The target was Zinc finger BED domain-containing protein 1.

Target sequence: MACTERSNIVSKIKAIVTWFKQSCIASEEFRKATTAETKLIQSVPKRWNITYYMIQRFLELRSFINDILFRHVNAPSMLSGSDIAIVSSVLLILRPLELATKEICGDKYCTTSKIIPLVHCIFSNITSVAVKEPVAKEVQKLVLQEMTKRMGPIEHVTTH

Starting binder: QSPLEMMKEQMEDLVEDQEDPDEQFDDLVADFEDVAREIEENGDYSEASLSKALRKLFIALNYAIIKKGIKALAKLAA

Folding the sequences together gives this model.
């Protein structure tokens, strides 16, 4: 991998997941430790829903991941406790979006009378998420700004 | 297969393998307008198409916001 310029929290998670997927020994240890069918999810470029689920699954399984990484000399380093806290807080901020998406995916009909209140509910729920970390607070602000930016076009086309 | 994994697969089908959610959002806004215009000209028999277009638009909205959050996390916690 010749093009890695900088390490960040997301790229570290991707690197750890990739290491597990590429190591037969680590994959087998992981499979046995989790008693099976729960697998790490590898991200796909530009598929941000999959990146979200990769991070969510990584956090779910972090104690198993940490135990295995510690036992292998050439394994990548685990995220710090403070990094884990930041990532956890960001997922809390984004969770209302994931939940609302799941609700809509299970629904046969989607109407403007359903969607507009749902968008406002998502905005309110994200606003209400209490996070401590300065990074997470800034992510929360940027997410809400992006929602506001995109709500105009949606309301315009759905009221017309 | 868990309900979550089933929903992930359904969401992937709805928001096709298209690349950037920013790019998808604008296209889906335009697609919704086209469907709505067709209904005005041809009557109510296209309501299933309107629902599908709206669902795609909402899914693209959510993914564009998730993208913003993950990219901000990566940038700010480098």

Every structure and every effect on binding described here was computed, not measured.

The first mutant, F58I/N62H, was predicted to leave the binder about as potent as the starting design, which remained the incumbent. The smaller isoleucine kept target I104 and I115 and reached I154, but gave up A100, L118, V119 and I122. Histidine preserved the hydrogen bond to target T101 and picked up A100 and I122, perhaps filling space the phenylalanine had vacated.

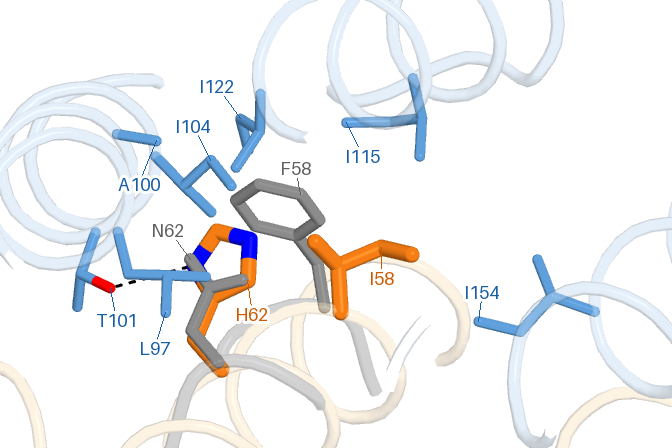
F58I/N62H near target A100, T101, I104 and I122, with old side chains gray, new ones orange and target residues blue. The close-ups each come from a single predicted structure, whose polar contacts are dashed; the text goes by what most predictions agree on, which may be fewer bonds.

The binder bearing A48Y/L61Q was modelled to stick better than the incumbent, and both substitutions were carried forward. Position 48 only grazed target Y109 before and after. Leucine 61 had rested against target R150 and I154, whereas glutamine lay against R150 and M151 and hydrogen-bonded to R150, plausibly suiting that charged neighbour better. The pose also shifted, bringing M6 and M7 of the binder's first helix onto target V157. Neither substitution was tested alone.

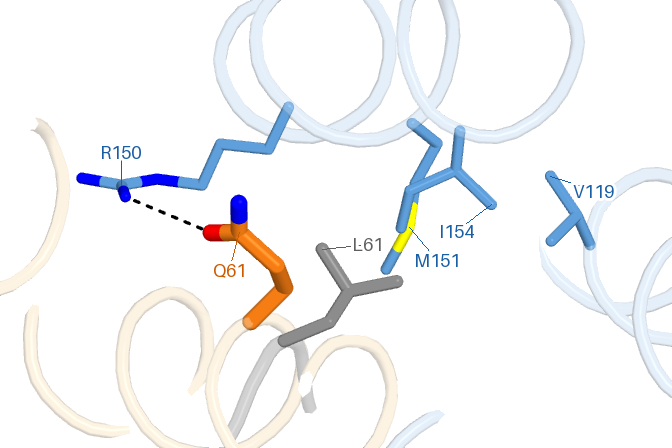
L61Q beside target R150, M151 and I154.

In terms of predicted binding, L14Y/A74P made the binder far inferior to the incumbent. Leucine 14 had brushed target R150, and tyrosine found no steady partner. Proline 74 traded target V10 for I9, I86 and V135. Proline lacks the backbone NH that a helix relies on, so distortion of the binder's third helix may have outweighed those new contacts.

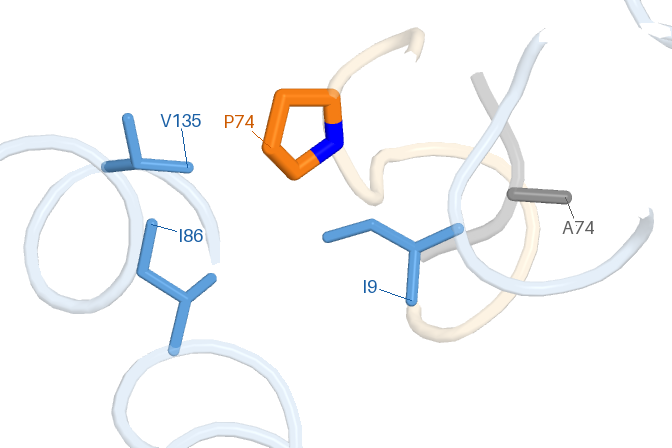
A74P near target I9, I86 and V135, with the old binder laid onto the new pose.

D22Q/A77S was likely neutral for computed binding, and the incumbent stayed. Glutamine gave loop position 22 a contact with target K46, while serine kept alanine's contact with target I9 and added a hydrogen bond to its backbone. Such bonds often gain little because they replace bonds to water.

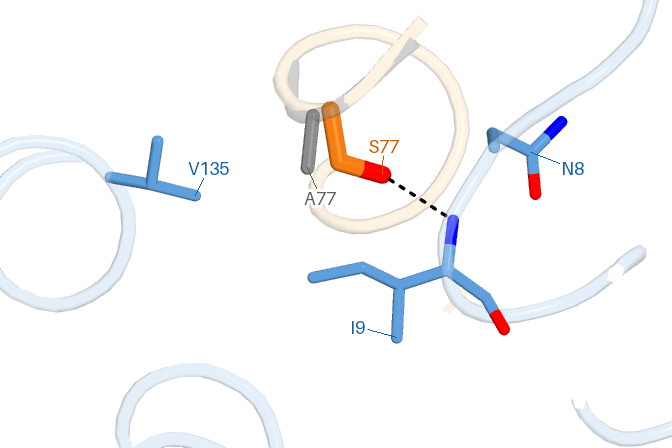
A77S beside target N8, I9 and V135.

Per the model, binding after E23Q/Y63D moved sharply downward from the incumbent. Position 23 lost only faint contacts with target P45 and K46. Tyrosine 63 had leaned on target W48, but aspartate hydrogen-bonded to N49 instead, and the pose shifted, taking binder M6 and M7 off target V157. A short acid was probably a poor replacement for a ring beside tryptophan.

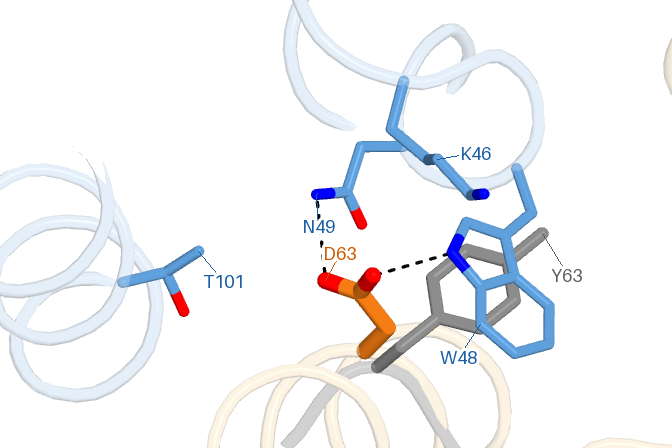
Y63D near target W48 and N49.

Under R55K/K68R, predicted binding was better, and this mutant became the incumbent. Lysine 55 stayed against target I104 but surrendered arginine's hydrogen bonds to the backbone of I104, C105 and D107. Arginine 68 kept the salt bridge to target E146, added L142, and no longer sat close to the positively charged K149 and R150. Reduced repulsion may have helped, although the pair must share the credit.

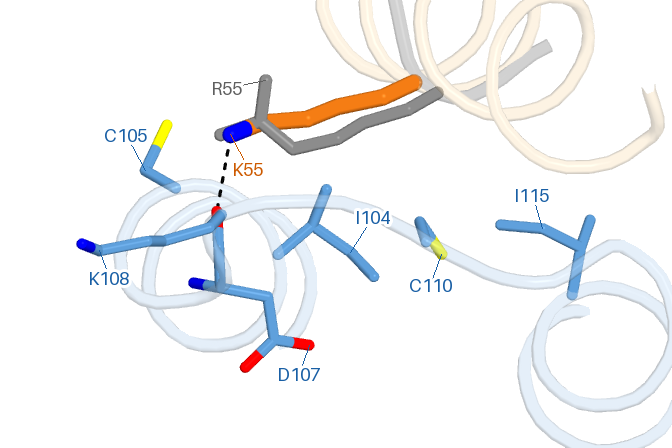
R55K beside target I104, C105, D107 and C110.

D27E/N62S was expected to render the binder about as potent as the incumbent, and was not kept. Glutamate preserved the salt bridge to target R47. Serine touched target L97 and, like asparagine and histidine, hydrogen-bonded to T101, suggesting that this bond mattered more than size at position 62.

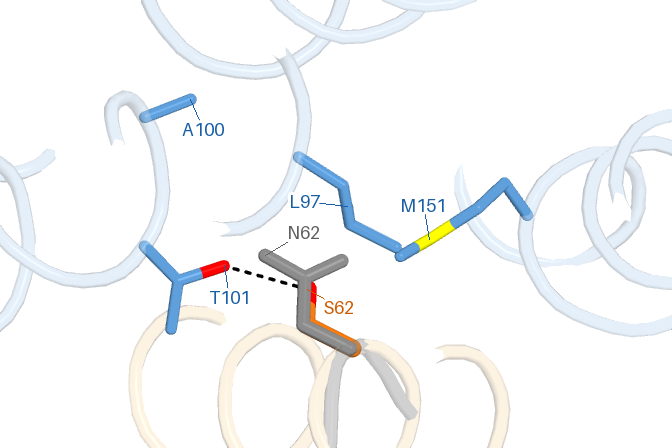
N62S near target L97 and T101.

The binder bearing M7Q/K55V stuck about as well as the incumbent in the model, and was set aside. Glutamine lost methionine's contact with target V157, while valine kept target I104 and added C110. Position 55 apparently could manage without a positive charge.

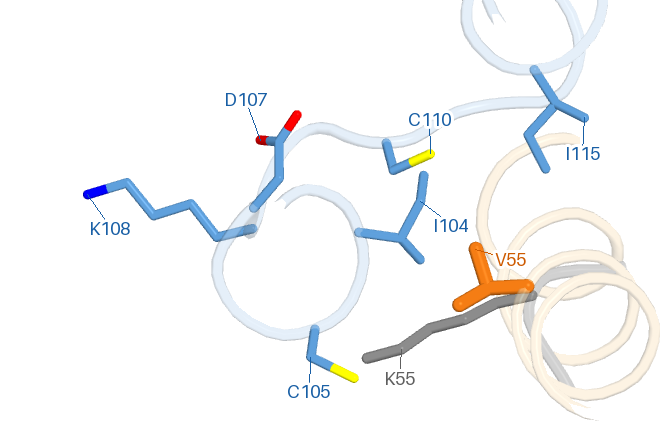
K55V beside target I104 and C110.

For modelled binding, P21L/G69V left the binder greatly inferior to the incumbent. Leucine lost proline's slight contact with target K46. Glycine 69 had sat just within reach of target V90, L94, V139 and V143, and valine pressed on L94 and V139. Although hydrophobic like its neighbours, the added side chain may have kept the helix from seating closely.

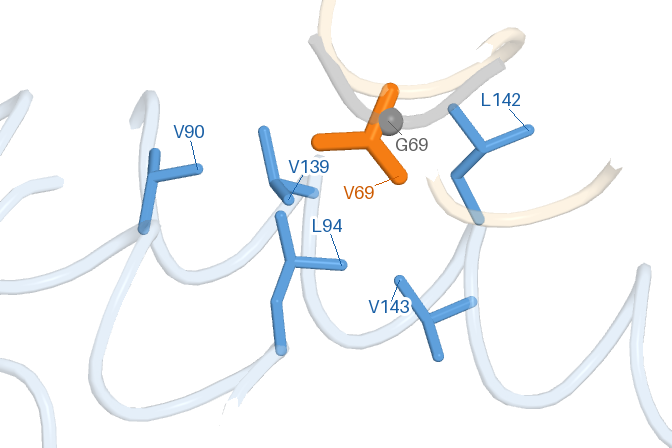
G69V among target V90, L94, V139 and V143.

Y63A/K71L was predicted to be strongly detrimental relative to the incumbent. Tyrosine had both lain against target W48 and hydrogen-bonded to its backbone, whereas alanine scarcely reached it. Leucine 71 still touched W48, as lysine had. Binder M6 and M7 again left target V157, and the resemblance to the Y63D mutant cast suspicion on the missing ring.

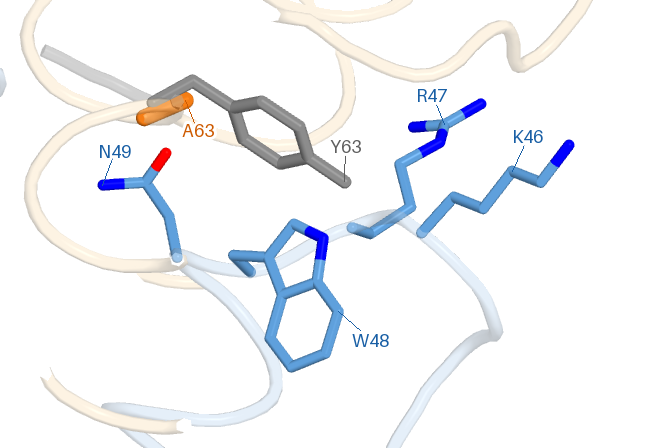
Y63A near target W48 and N49.

According to the model, binding after Y63H/I70F moved neither up nor down appreciably, so the incumbent stood. Histidine lost tyrosine's hold on target W48 and merely skimmed N49. Phenylalanine 70 also left W48, but kept target T51 and Y52 and extended to I55, L91 and L94. Either this broader hydrophobic contact compensated, or histidine's ring was an adequate substitute.

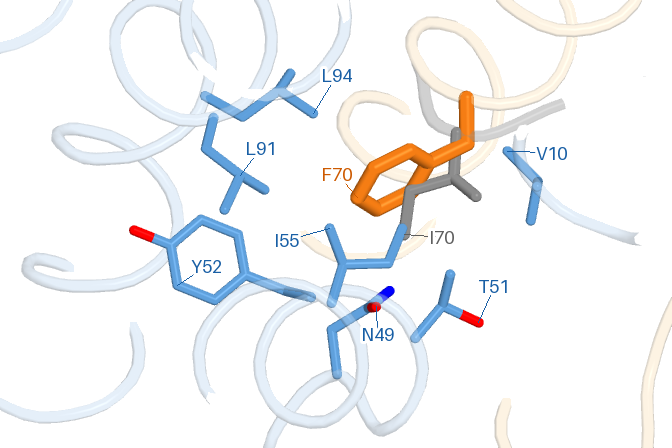
I70F among target T51, Y52, I55, L91 and L94.

Under D27Q/K67F, computed binding was essentially unaffected, and neither substitution was retained. Glutamine gave up the salt bridge to target R47, and phenylalanine took over lysine's contact with target W48. That salt bridge seemed dispensable, though new contacts from binder D22 may have masked its loss.

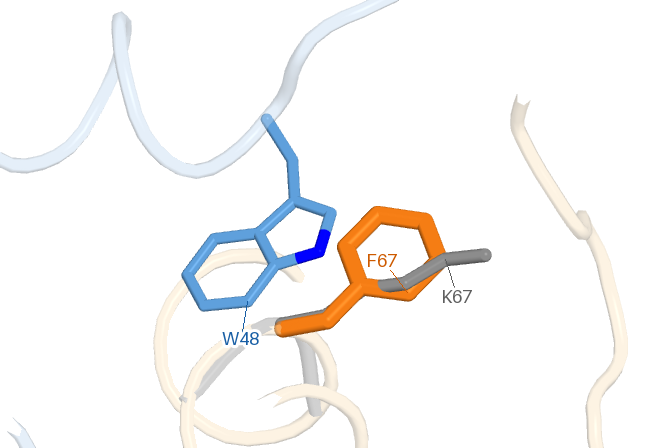
K67F beside target W48.

Y63I/G69I was predicted to render the binder far less potent than the incumbent. Isoleucine 63 lost target W48 and found no lasting replacement. Isoleucine 69 met target L94, V139, L142 and V143, but the pose shifted and binder M6 and M7 lost their hold on target V157. Both suspected faults, a missing ring at 63 and bulk at 69, were present together.

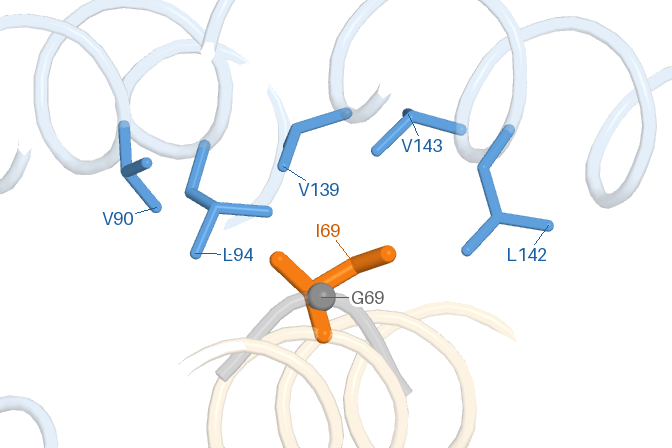
G69I among target L94, V139, L142 and V143.

The binder bearing Q61M/K67M was modelled to stick much worse than the incumbent. Both methionines kept the existing target partners, R150 and I154 for position 61 and W48 for 67, so local contacts did not explain the drop. The pose, however, shifted, restoring contacts seen when position 61 was leucine. A polar residue there may have favored the incumbent's arrangement.

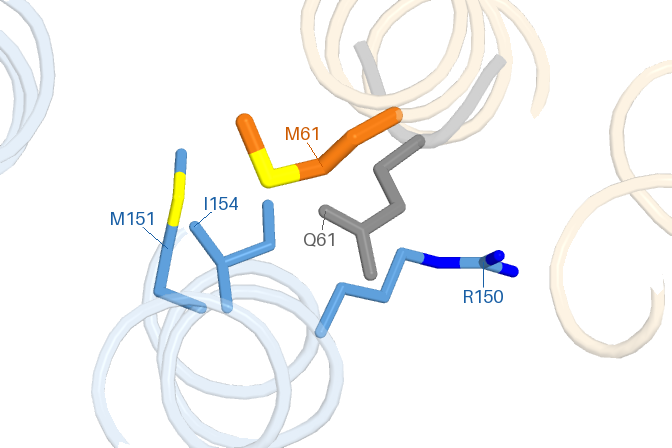
Q61M beside target R150, M151 and I154.

In terms of expected binding, L14W/Q24S put the binder on par with the incumbent, which stayed. Tryptophan rested on target R150 as leucine had. Serine kept target R47 but lost the hydrogen bonds to N49 and the K46 backbone, suggesting that neither was essential.

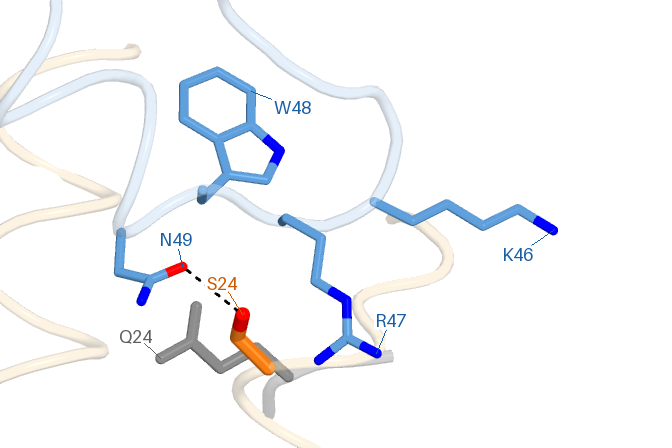
Q24S near target K46, R47 and N49.

K67L/A74Q came out neutral for predicted binding and was not adopted. Leucine let go of target W48, while glutamine touched target N8 and V10 just as alanine had. Position 74 evidently had room for a longer, helix-compatible residue.

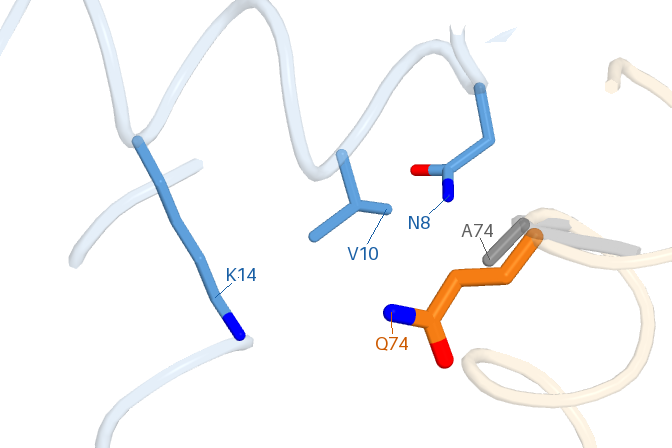
A74Q beside target N8 and V10.

Per the model, binding after E47H/K67F stayed about level, leaving the incumbent in place. Position 47 exchanged a glancing contact with target T112 for one with T159, and phenylalanine 67 again lay against target W48. A ring there seemed to offer no advantage over lysine.

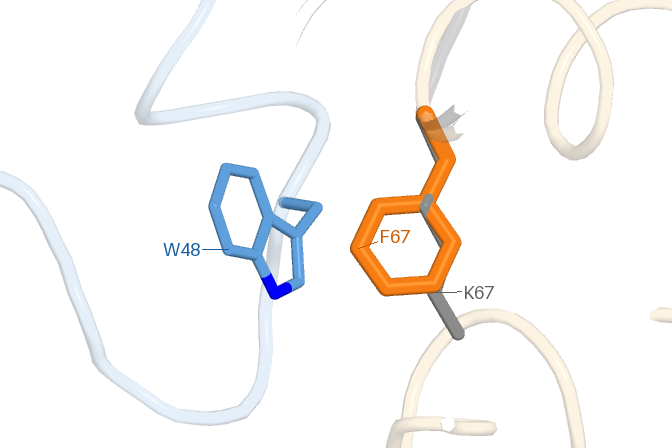
K67F next to target W48.

Under Q10M/K71Y, computed binding was worse than the incumbent's. Methionine touched target P153 and I154 but could not reproduce glutamine's hydrogen bond to the P153 backbone. Tyrosine lost lysine's contact with target W48. Each interaction had also disappeared in neutral mutants, so neither loss alone clearly explained the decline.

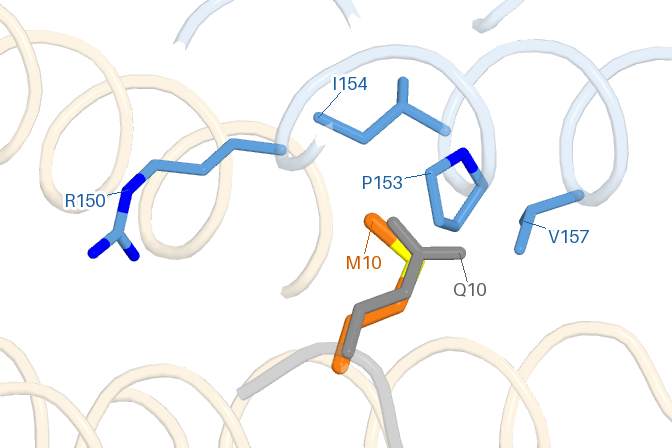
Q10M near target P153 and I154.

The best design overall carried A48Y/R55K/L61Q/K68R. It was predicted to bind far better than the starting design, with a confidently modelled interface.

Final binder: QSPLEMMKEQMEDLVEDQEDPDEQFDDLVADFEDVAREIEENGDYSEYSLSKALKKLFIAQNYAIIKRGIKALAKLAA

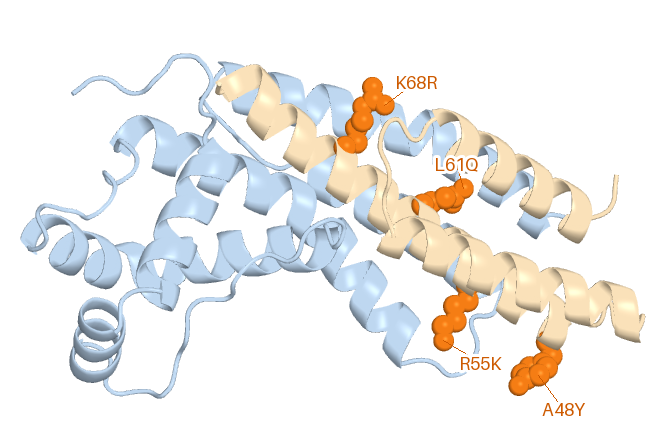
The final complex, with the target pale blue, the binder pale orange and side chains that differ from the start as orange spheres.

The predictions favored a binder whose third helix carried the interface through hydrophobic side chains: F58 and I59 against target I104, I65 and I66 against target L97, I70 against target W48 and Y52, and L73 against target V10 and V90. Among these, they favored glutamine at 61 beside target R150, a hydrogen-bonding residue at 62 for target T101, tyrosine at 63 beside target W48, arginine at 68 for target E146, and glycine at 69. The first helix added support, with M6 near target V157 and Q10 on target P153. Binder positions 27, 55 and 67 accepted varied chemistry.

The predictions argued against branched side chains at binder position 69, non-aromatic residues at 63, proline at 74 and hydrophobic residues at 61, and more tentatively against replacing Q10 or K71. Because every mutant carried two substitutions, these single-position preferences remained inferences.